Client: The target is an SRPBCC family protein from Actinomycetota.

Target sequence: MVRIGVWGAVTVAGAGAAAGYLGLVTGALALDIGLGRRTRPLGPQTVEIAAPREVVFDVIARPYLGRATRAMREKVQVLERGSDLVLAAHHTPVAGGRLTATTVETVRFTRPERVDFRLVRGPVPAVTESFILTTEQASGTRLVYEGDLATDLWRAGQWWGGLVAPRWEATVAASLAAVKREAERRAAHR

Starting minibinder: MSRMKEIAKKAVLEPDEITDEEADEFIRFLLKYKFTAEKVKKFKEAVKDDDLDAFFAELEAAQ

This is the structural model for those sequences.
């Protein structure tokens, strides 16, 4: 079963000519062609979390390595699992919930200080990202997100990257806020 | 088709020398033949092996 999201392509069935054309164009811009490649930075984004680093790490890792709730499985689907490396699909509602954006990423865990993501399939040819966790005074954690986004096809890809990157970073910001809330909730209970 | 073969070679072999117009033409070519990751791989190999005539013949036959 092929899963299709707005980040990869739009299925032609039931779509108008304009929607079909947009699907072809966005699909081409997402291909990892390796031609006319340009890169741009993602982040950095920093959040201070009032919780021990191990707690923060466990919150980040739970959808991938732990027992996922039904709600978690609707957003993150583990496709393959090793001891410290996971292949996962991430599903994000877009267009007011009418469509689902799906990315496939490898996620590597280096407990307790970092998590590394690498895009396998998504709206652009390549993304690499890291969450970096540093212990701070008084049992706090600094979490820093940073990464790079690459596009192919010269200025057309670069233009597309300019549309994707801000939305990508907004999703990251929401994830960081969620991690902070949950980690601080756990720390307050023990 | 001769022009597109030249643009295709340039896109792979001299990507920094391609003009914006040539890049746009190359992109339209990718769309016309609905390139997939598999076709991109075969395309790059055809350029490297100097076998682009055969590659284009296969694309036309599949239309």
């Amino acid at each position: 079963m092929v899963r299709i999201g707005v980040w990869g392509a739009v299925t032609v069935a039931g779509a108008g000519a304009a929607a079909g054309y947009l699907g072809l164009v966005t699909g081409a811009l997402a291909l990892d062609i390796g031609l006319g490649r340009r890169t741009r930075p993602l982040g950095p984004q920093t959040v201070e979390i009032a919780a021990p680093r191990e707690v923060v790490f466990d919150v980040i890792a739970r959808p991938y390595l732990g027992r996922a709730t039904r709600a978690m499985r609707e957003k993150v689907q583990v496709l393959e699992r090793g001891s410290d490396l996971v292949l996962a699909a991430h599903h994000t509602p877009v267009a007011g919930g009418r469509l689902t954006a799906t990315t496939v990423e490898t996620v590597r865990f280096t407990r307790p200080e970092r998590v590394d993501f690498r895009l396998v399939r998504g709206p652009v040819p390549a993304v690499t990202e890291s969450f970096i966790l540093t212990t701070e005074q008084a049992s706090g954690t600094r979490l820093v997100y940073e990464g790079d986004l690459a596009t192919d096809l010269w200025r057309a890809g670069q233009w597309w990257g300019g549309l994707v990157a801000p939305r990508w970073e907004a999703t990251v910001a929401a994830s960081l806020a969620a991690v902070k809330r949950e980690a601080e909730r756990r720390a307050a209970h023990r | 088709m001769s022009r597109m073969k030249e643009i295709a070679k340039k896109a792979v072999l001299e990507p920094d020398e391609i003009t914006d117009e040539e890049a746009d033409e190359f992109i339209r070519f990718l769309l016309k033949y609905k390139f997939t990751a598999e076709k991109v791989k075969k395309f790059k190999e055809a350029v490297k092996d100097d076998d682009l005539d055969a590659f284009f013949a296969e694309l036309e036959a599949a239309q």

Consultant: Every structure and outcome here is predicted by a model, and none is measured.

Client: The starting design is our template. Its Ile27 touches target Leu153, and its Leu31 touches target Leu24 and Val25. What happens with Ile27Leu and Leu31Trp?

Consultant: The variant ranks far lower, with no reliable pose. Tryptophan may be too bulky there, though the reshaped side chain at 27 could also matter.

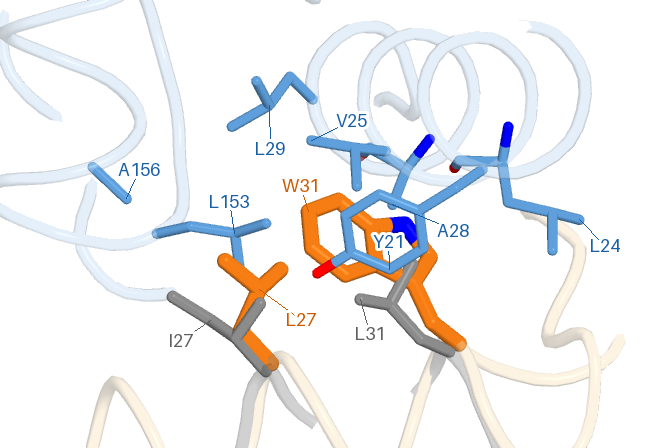
Ile27Leu and Leu31Trp near target Leu24, Val25 and Leu153, with old side chains gray, new ones orange and target residues blue. In every panel, a dashed line is a polar contact in that particular model; the description keeps to bonds found in a majority of the models.

Client: Binder Val40 rests against target Ile33. What about Val40Glu?

Consultant: It scores far below the template, and the model cannot place it confidently. A charge probably suits this greasy contact poorly.

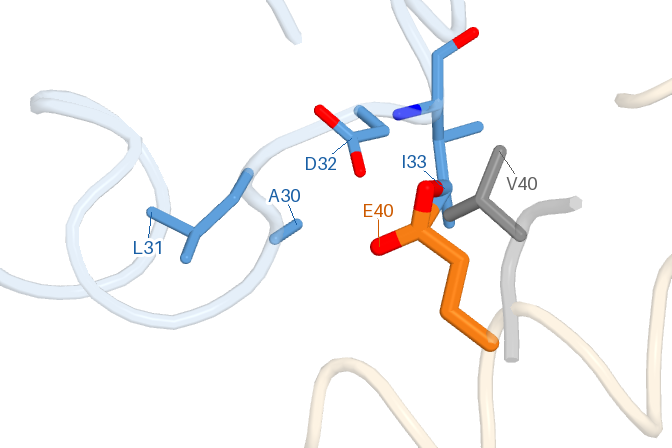
Val40Glu beside target Leu31, Asp32 and Ile33.

Client: And Ala23Lys, where the binder's alanine touches target Trp154?

Consultant: That ranks higher and becomes the template. Lysine keeps the contact, perhaps laying its longer carbon chain along the ring. Binder Ala11, Val40 and Phe43 gain contacts with target Leu35, Leu31 and Ile33, respectively. The binder loses Pro15's backbone hydrogen bond to target Trp154 and Asp24's salt bridge to target Arg155, so neither seems essential.

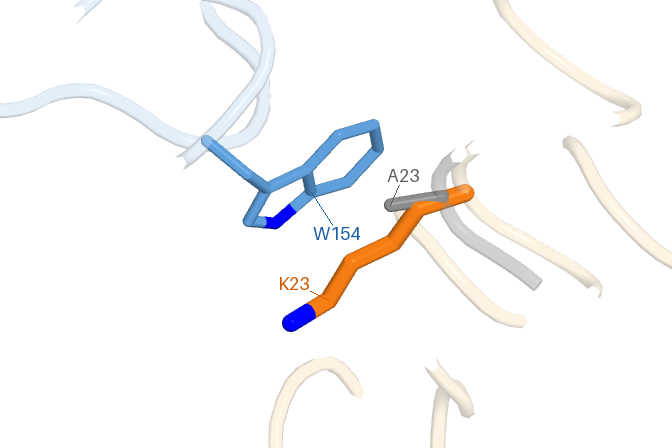
Ala23Lys beside target Trp154.

Client: What about Ile27Pro with Leu31Lys, at the positions touching target Leu153 and the Leu24–Val25 pair?

Consultant: The calculation strongly disfavors them. Pro27 still reaches target Leu153, but Lys31 makes no lasting contact. Losing that hydrophobic contact could hurt, as could proline distorting the binder's second helix.

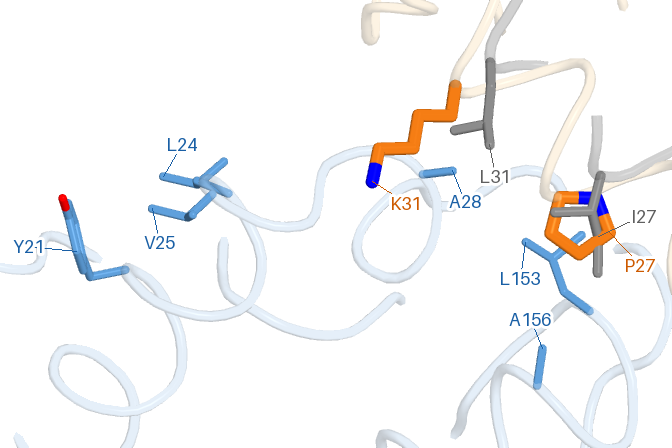
Ile27Pro and Leu31Lys near target Leu24, Val25 and Leu153.

Client: Binder Ala11 touches target Leu35 and Trp154, while binder Lys44 forms a salt bridge and a backbone hydrogen bond with target Asp32. How do Ala11Ser and Lys44Trp fare?

Consultant: They rank far below the template, without a dependable pose. Serine brings polarity to a nonpolar spot and tryptophan cannot form the salt bridge, so either might be responsible.

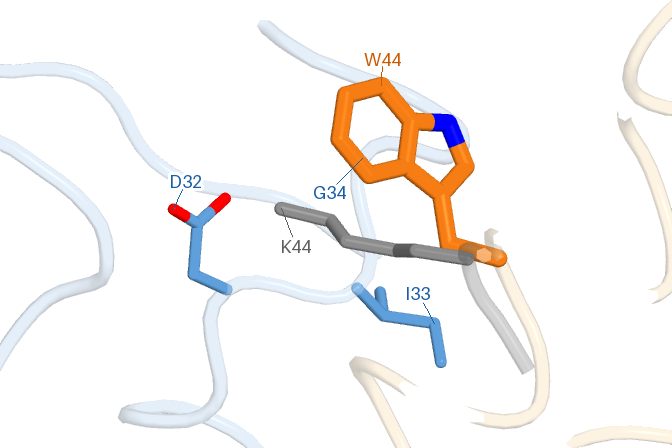
Lys44Trp by target Asp32, Ile33 and Gly34, overlaid on the template's pose.

Client: Next come Leu31Phe and Phe35Asn. The old residues meet target Leu24 and Val25, and target Ile33, respectively.

Consultant: This variant scores much lower, and its placement is uncertain. A ring may fit poorly at 31, or asparagine may give up useful hydrophobic surface.

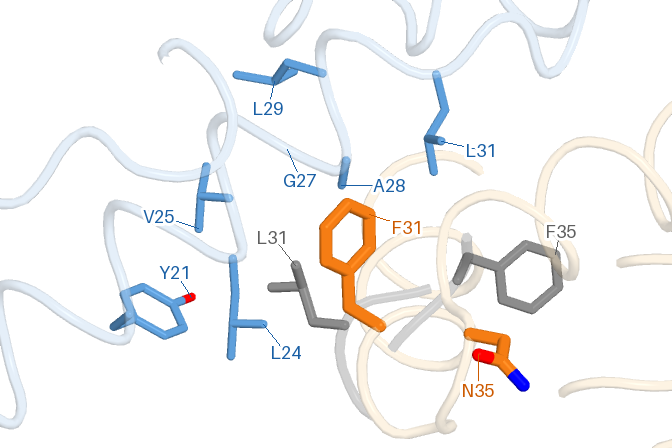
Leu31Phe and Phe35Asn near target Leu24, Val25 and Leu31, overlaid on the template's pose.

Client: Binder Asp20 has a salt bridge to target Arg155, and binder Ala37 only grazes target Leu31. What of Asp20Gln with Ala37Pro?

Consultant: The calculation favors the pair, and both carry forward. Gln20 hydrogen-bonds to target Arg155, Pro37 sits against target Leu31, and binder Lys34 now reaches target Leu24. Proline may add nonpolar contact while steadying the start of the third helix, but neither mutation can be credited alone.

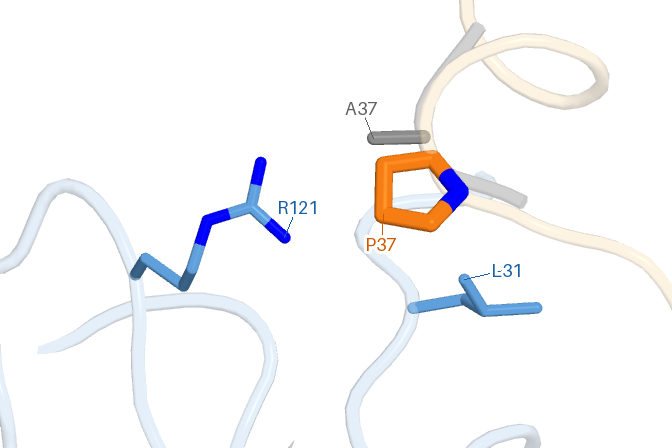
Ala37Pro beside target Leu31 and Arg121.

Client: Binder Ala11 and Ile18 both touch target Trp154, and Ala11 also meets target Leu35. How about Ala11Glu and Ile18Pro?

Consultant: They rank much lower, leaving no trustworthy pose. Glutamate likely puts a charge among hydrophobic groups, and proline may reshape the binder's loop.

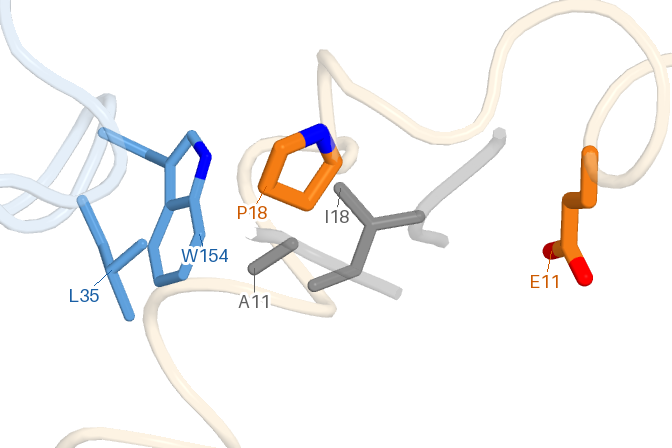
Ala11Glu and Ile18Pro near target Leu35 and Trp154, overlaid on the template's pose.

Client: Binder Gln20 hydrogen-bonds to target Arg155, and binder Lys23 lies on target Trp154, near the like charge of target Arg38. What do Gln20Glu and Lys23Arg do?

Consultant: The variant scores far below the template and cannot be docked with confidence. Arginine's larger charged group may crowd target Arg38. Glutamate should suit target Arg155, so the contacts offer no full explanation.

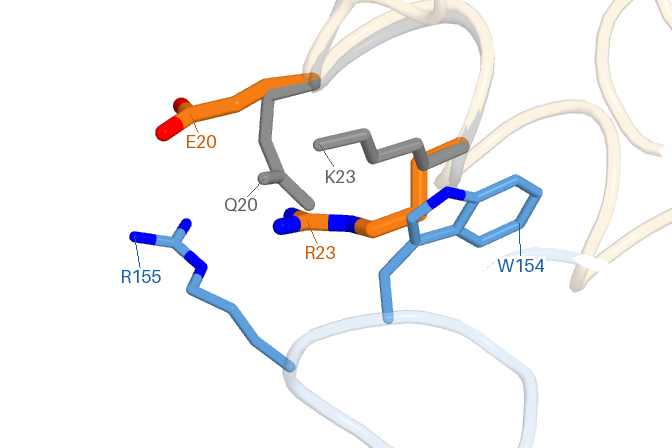
Gln20Glu and Lys23Arg near target Trp154 and Arg155, overlaid on the template's pose.

Client: And Lys23Glu with Phe35Tyr? The lysine sits by target Trp154 and Arg38, the phenylalanine against target Ile33.

Consultant: That combination is heavily disfavored, with no settled pose. Any attraction to target Arg38 appears insufficient. Glutamate may cover the tryptophan less well, or tyrosine's hydroxyl may be the problem.

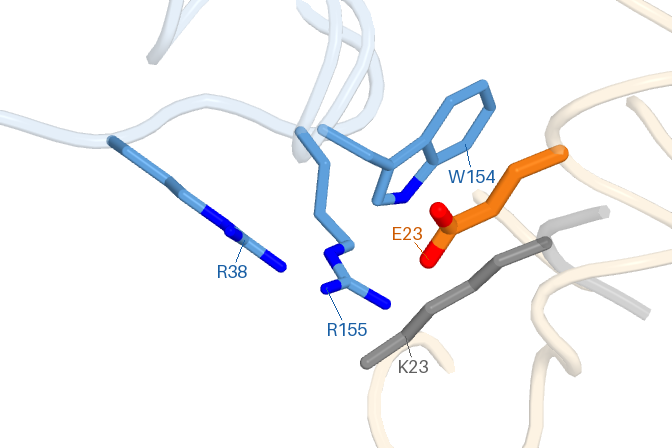
Lys23Glu near target Arg38, Trp154 and Arg155.

Client: Binder Glu6 and Leu13, in the first helix, have no lasting target contact. What about Glu6Arg and Leu13Phe?

Consultant: This variant ranks higher and is the new template. Neither new residue holds a contact either, while binder Val12 regains target Leu35 and binder Phe35 loses its packing with target Ile33. The effect may be indirect; the contacts don't explain it.

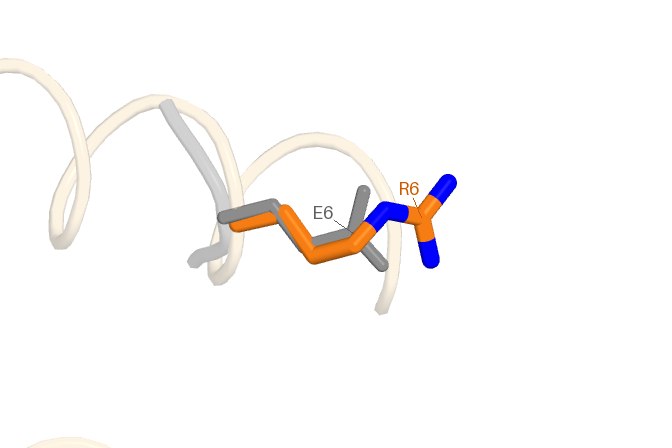
Glu6Arg, with no target residue close enough to draw.

Client: What about Glu38Gln, where the binder's glutamate has no consistent partner on the target?

Consultant: It scores about level, so the template stays. Glutamine finds no partner either, suggesting that this charge matters little.

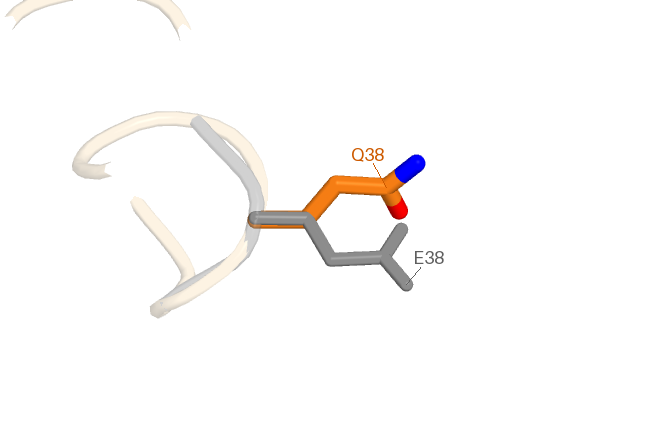
Glu38Gln, with no target residue within drawing range.

Client: Binder Phe26 contacts target Ile33, Leu35, Leu153 and Trp154, and binder Leu30 touches target Leu153. What follows from Phe26Leu and Leu30Phe?

Consultant: The variant ranks far lower and adopts a different pose. Both new residues meet target Glu80, and Phe30 also meets target Leu87. The original patch probably needs the ring at 26, the slimmer residue at 30, or both.

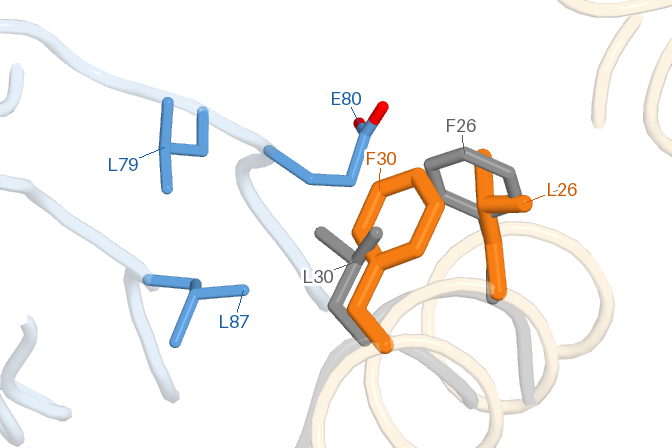
Phe26Leu and Leu30Phe near target Leu79, Glu80 and Leu87, with the old binder overlaid on the new pose.

Client: Now Ala11Ile and Phe43Ile. The alanine touches target Leu35 and Trp154, the phenylalanine target Ile33 and Leu35.

Consultant: They score well below the template, yielding no credible pose. Both stay hydrophobic, so shape is the likely issue: too much bulk at 11 or too little reach at 43.

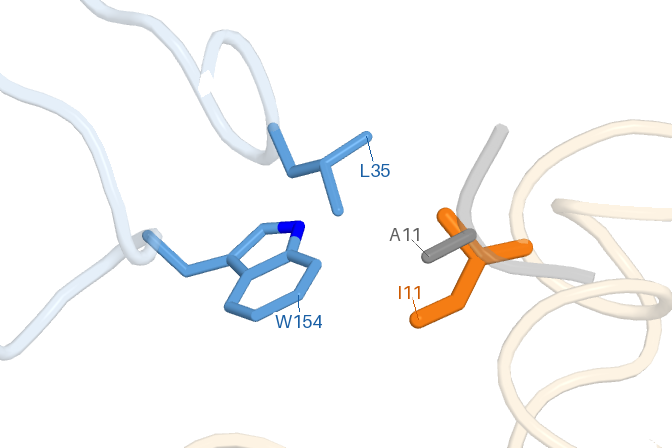
Ala11Ile near target Leu35 and Trp154, overlaid on the template's pose.

Client: Binder Val40 lies against target Leu31 and Ile33. How does Val40Leu do?

Consultant: It is strongly disfavored, and the pose becomes unreliable. Since glutamate also ranks far lower here, the site seems to need valine's compact shape as well as a nonpolar surface.

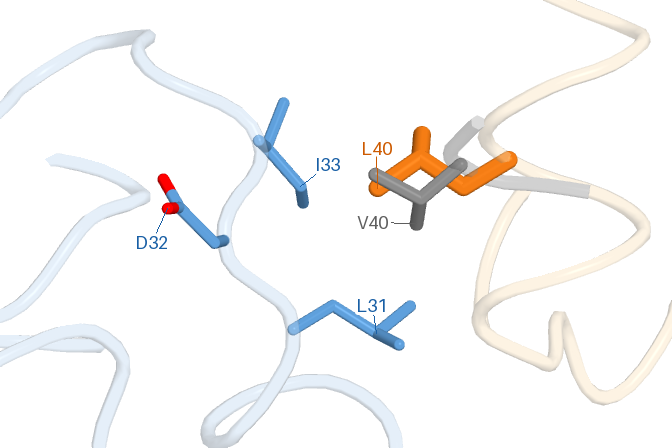
Val40Leu beside target Leu31, Asp32 and Ile33.

Client: Binder Leu30 touches target Leu153, while binder Phe35 just brushes target Leu31 and Ile33. What about Leu30Glu with Phe35Tyr?

Consultant: The pair ranks far lower, with no clear placement. A charge against target Leu153 is a plausible cause, though tyrosine's share is unknown.

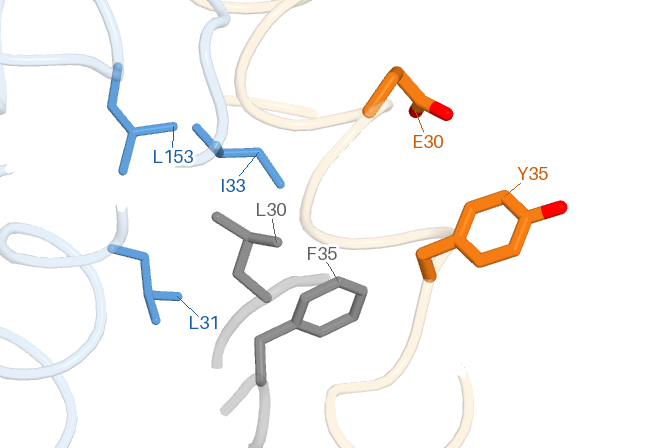
Leu30Glu and Phe35Tyr near target Leu31, Ile33 and Leu153, overlaid on the template's pose.

Client: And Ile18Arg with Ile27Pro, where the isoleucines touch target Trp154 and Leu153, respectively?

Consultant: These score far beneath the template, and no convincing pose emerges. Arginine may spoil the nonpolar cover on the tryptophan, and proline may disrupt the second helix.

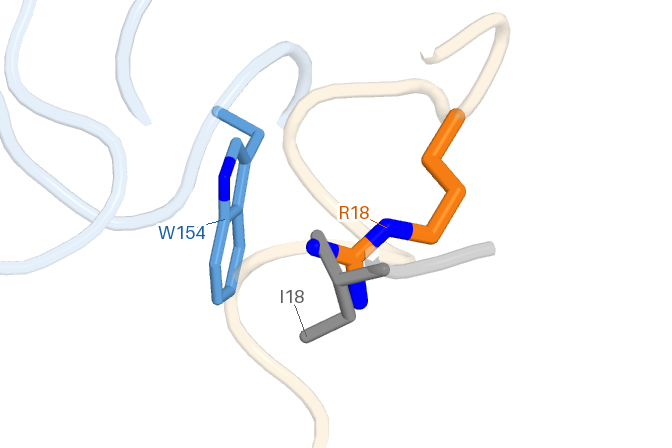
Ile18Arg beside target Trp154, overlaid on the template's pose.

Client: Which design is best overall?

Consultant: The template carrying Glu6Arg, Leu13Phe, Asp20Gln, Ala23Lys and Ala37Pro. It ranks far above the start, and its predicted interface is confident.

Final sequence: MSRMKRIAKKAVFEPDEITQEEKDEFIRFLLKYKFTPEKVKKFKEAVKDDDLDAFFAELEAAQ

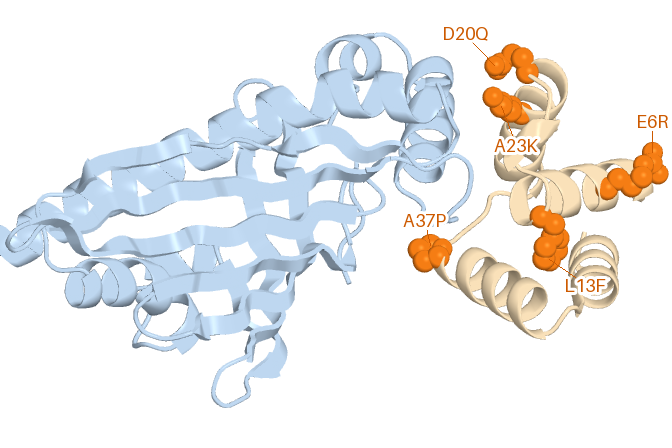
The final complex, with the target pale blue, the binder pale orange and side chains that differ from the start as orange spheres.

Client: What does this target want from a binder?

Consultant: The predictions favor a closely fitted hydrophobic face. Binder Phe26 sits at its center, spanning target Ile33, Leu35, Leu153 and Trp154. Small Ala11, Ile18 and long Lys23 surround that tryptophan. The binder's aliphatic Ile27 and Leu30 cover target Leu153, and its Leu31 covers target Leu24 and Val25. Binder Pro37, compact Val40 and aromatic Phe43 line the target loop bearing Leu31, Ile33 and Leu35. Among polar contacts, the favored design pairs Gln20 with target Arg155 and Lys44 with target Asp32.

The calculation disfavors enlarging or charging binder position 40. It also disfavors variants with new charges on the hydrophobic face at 11, 18, 30 or 31, extra bulk at 11, 30 or 31, smaller residues at 26 or 43, or proline within the second helix. Those mutations come in pairs, so each warning is less certain than the one about Val40.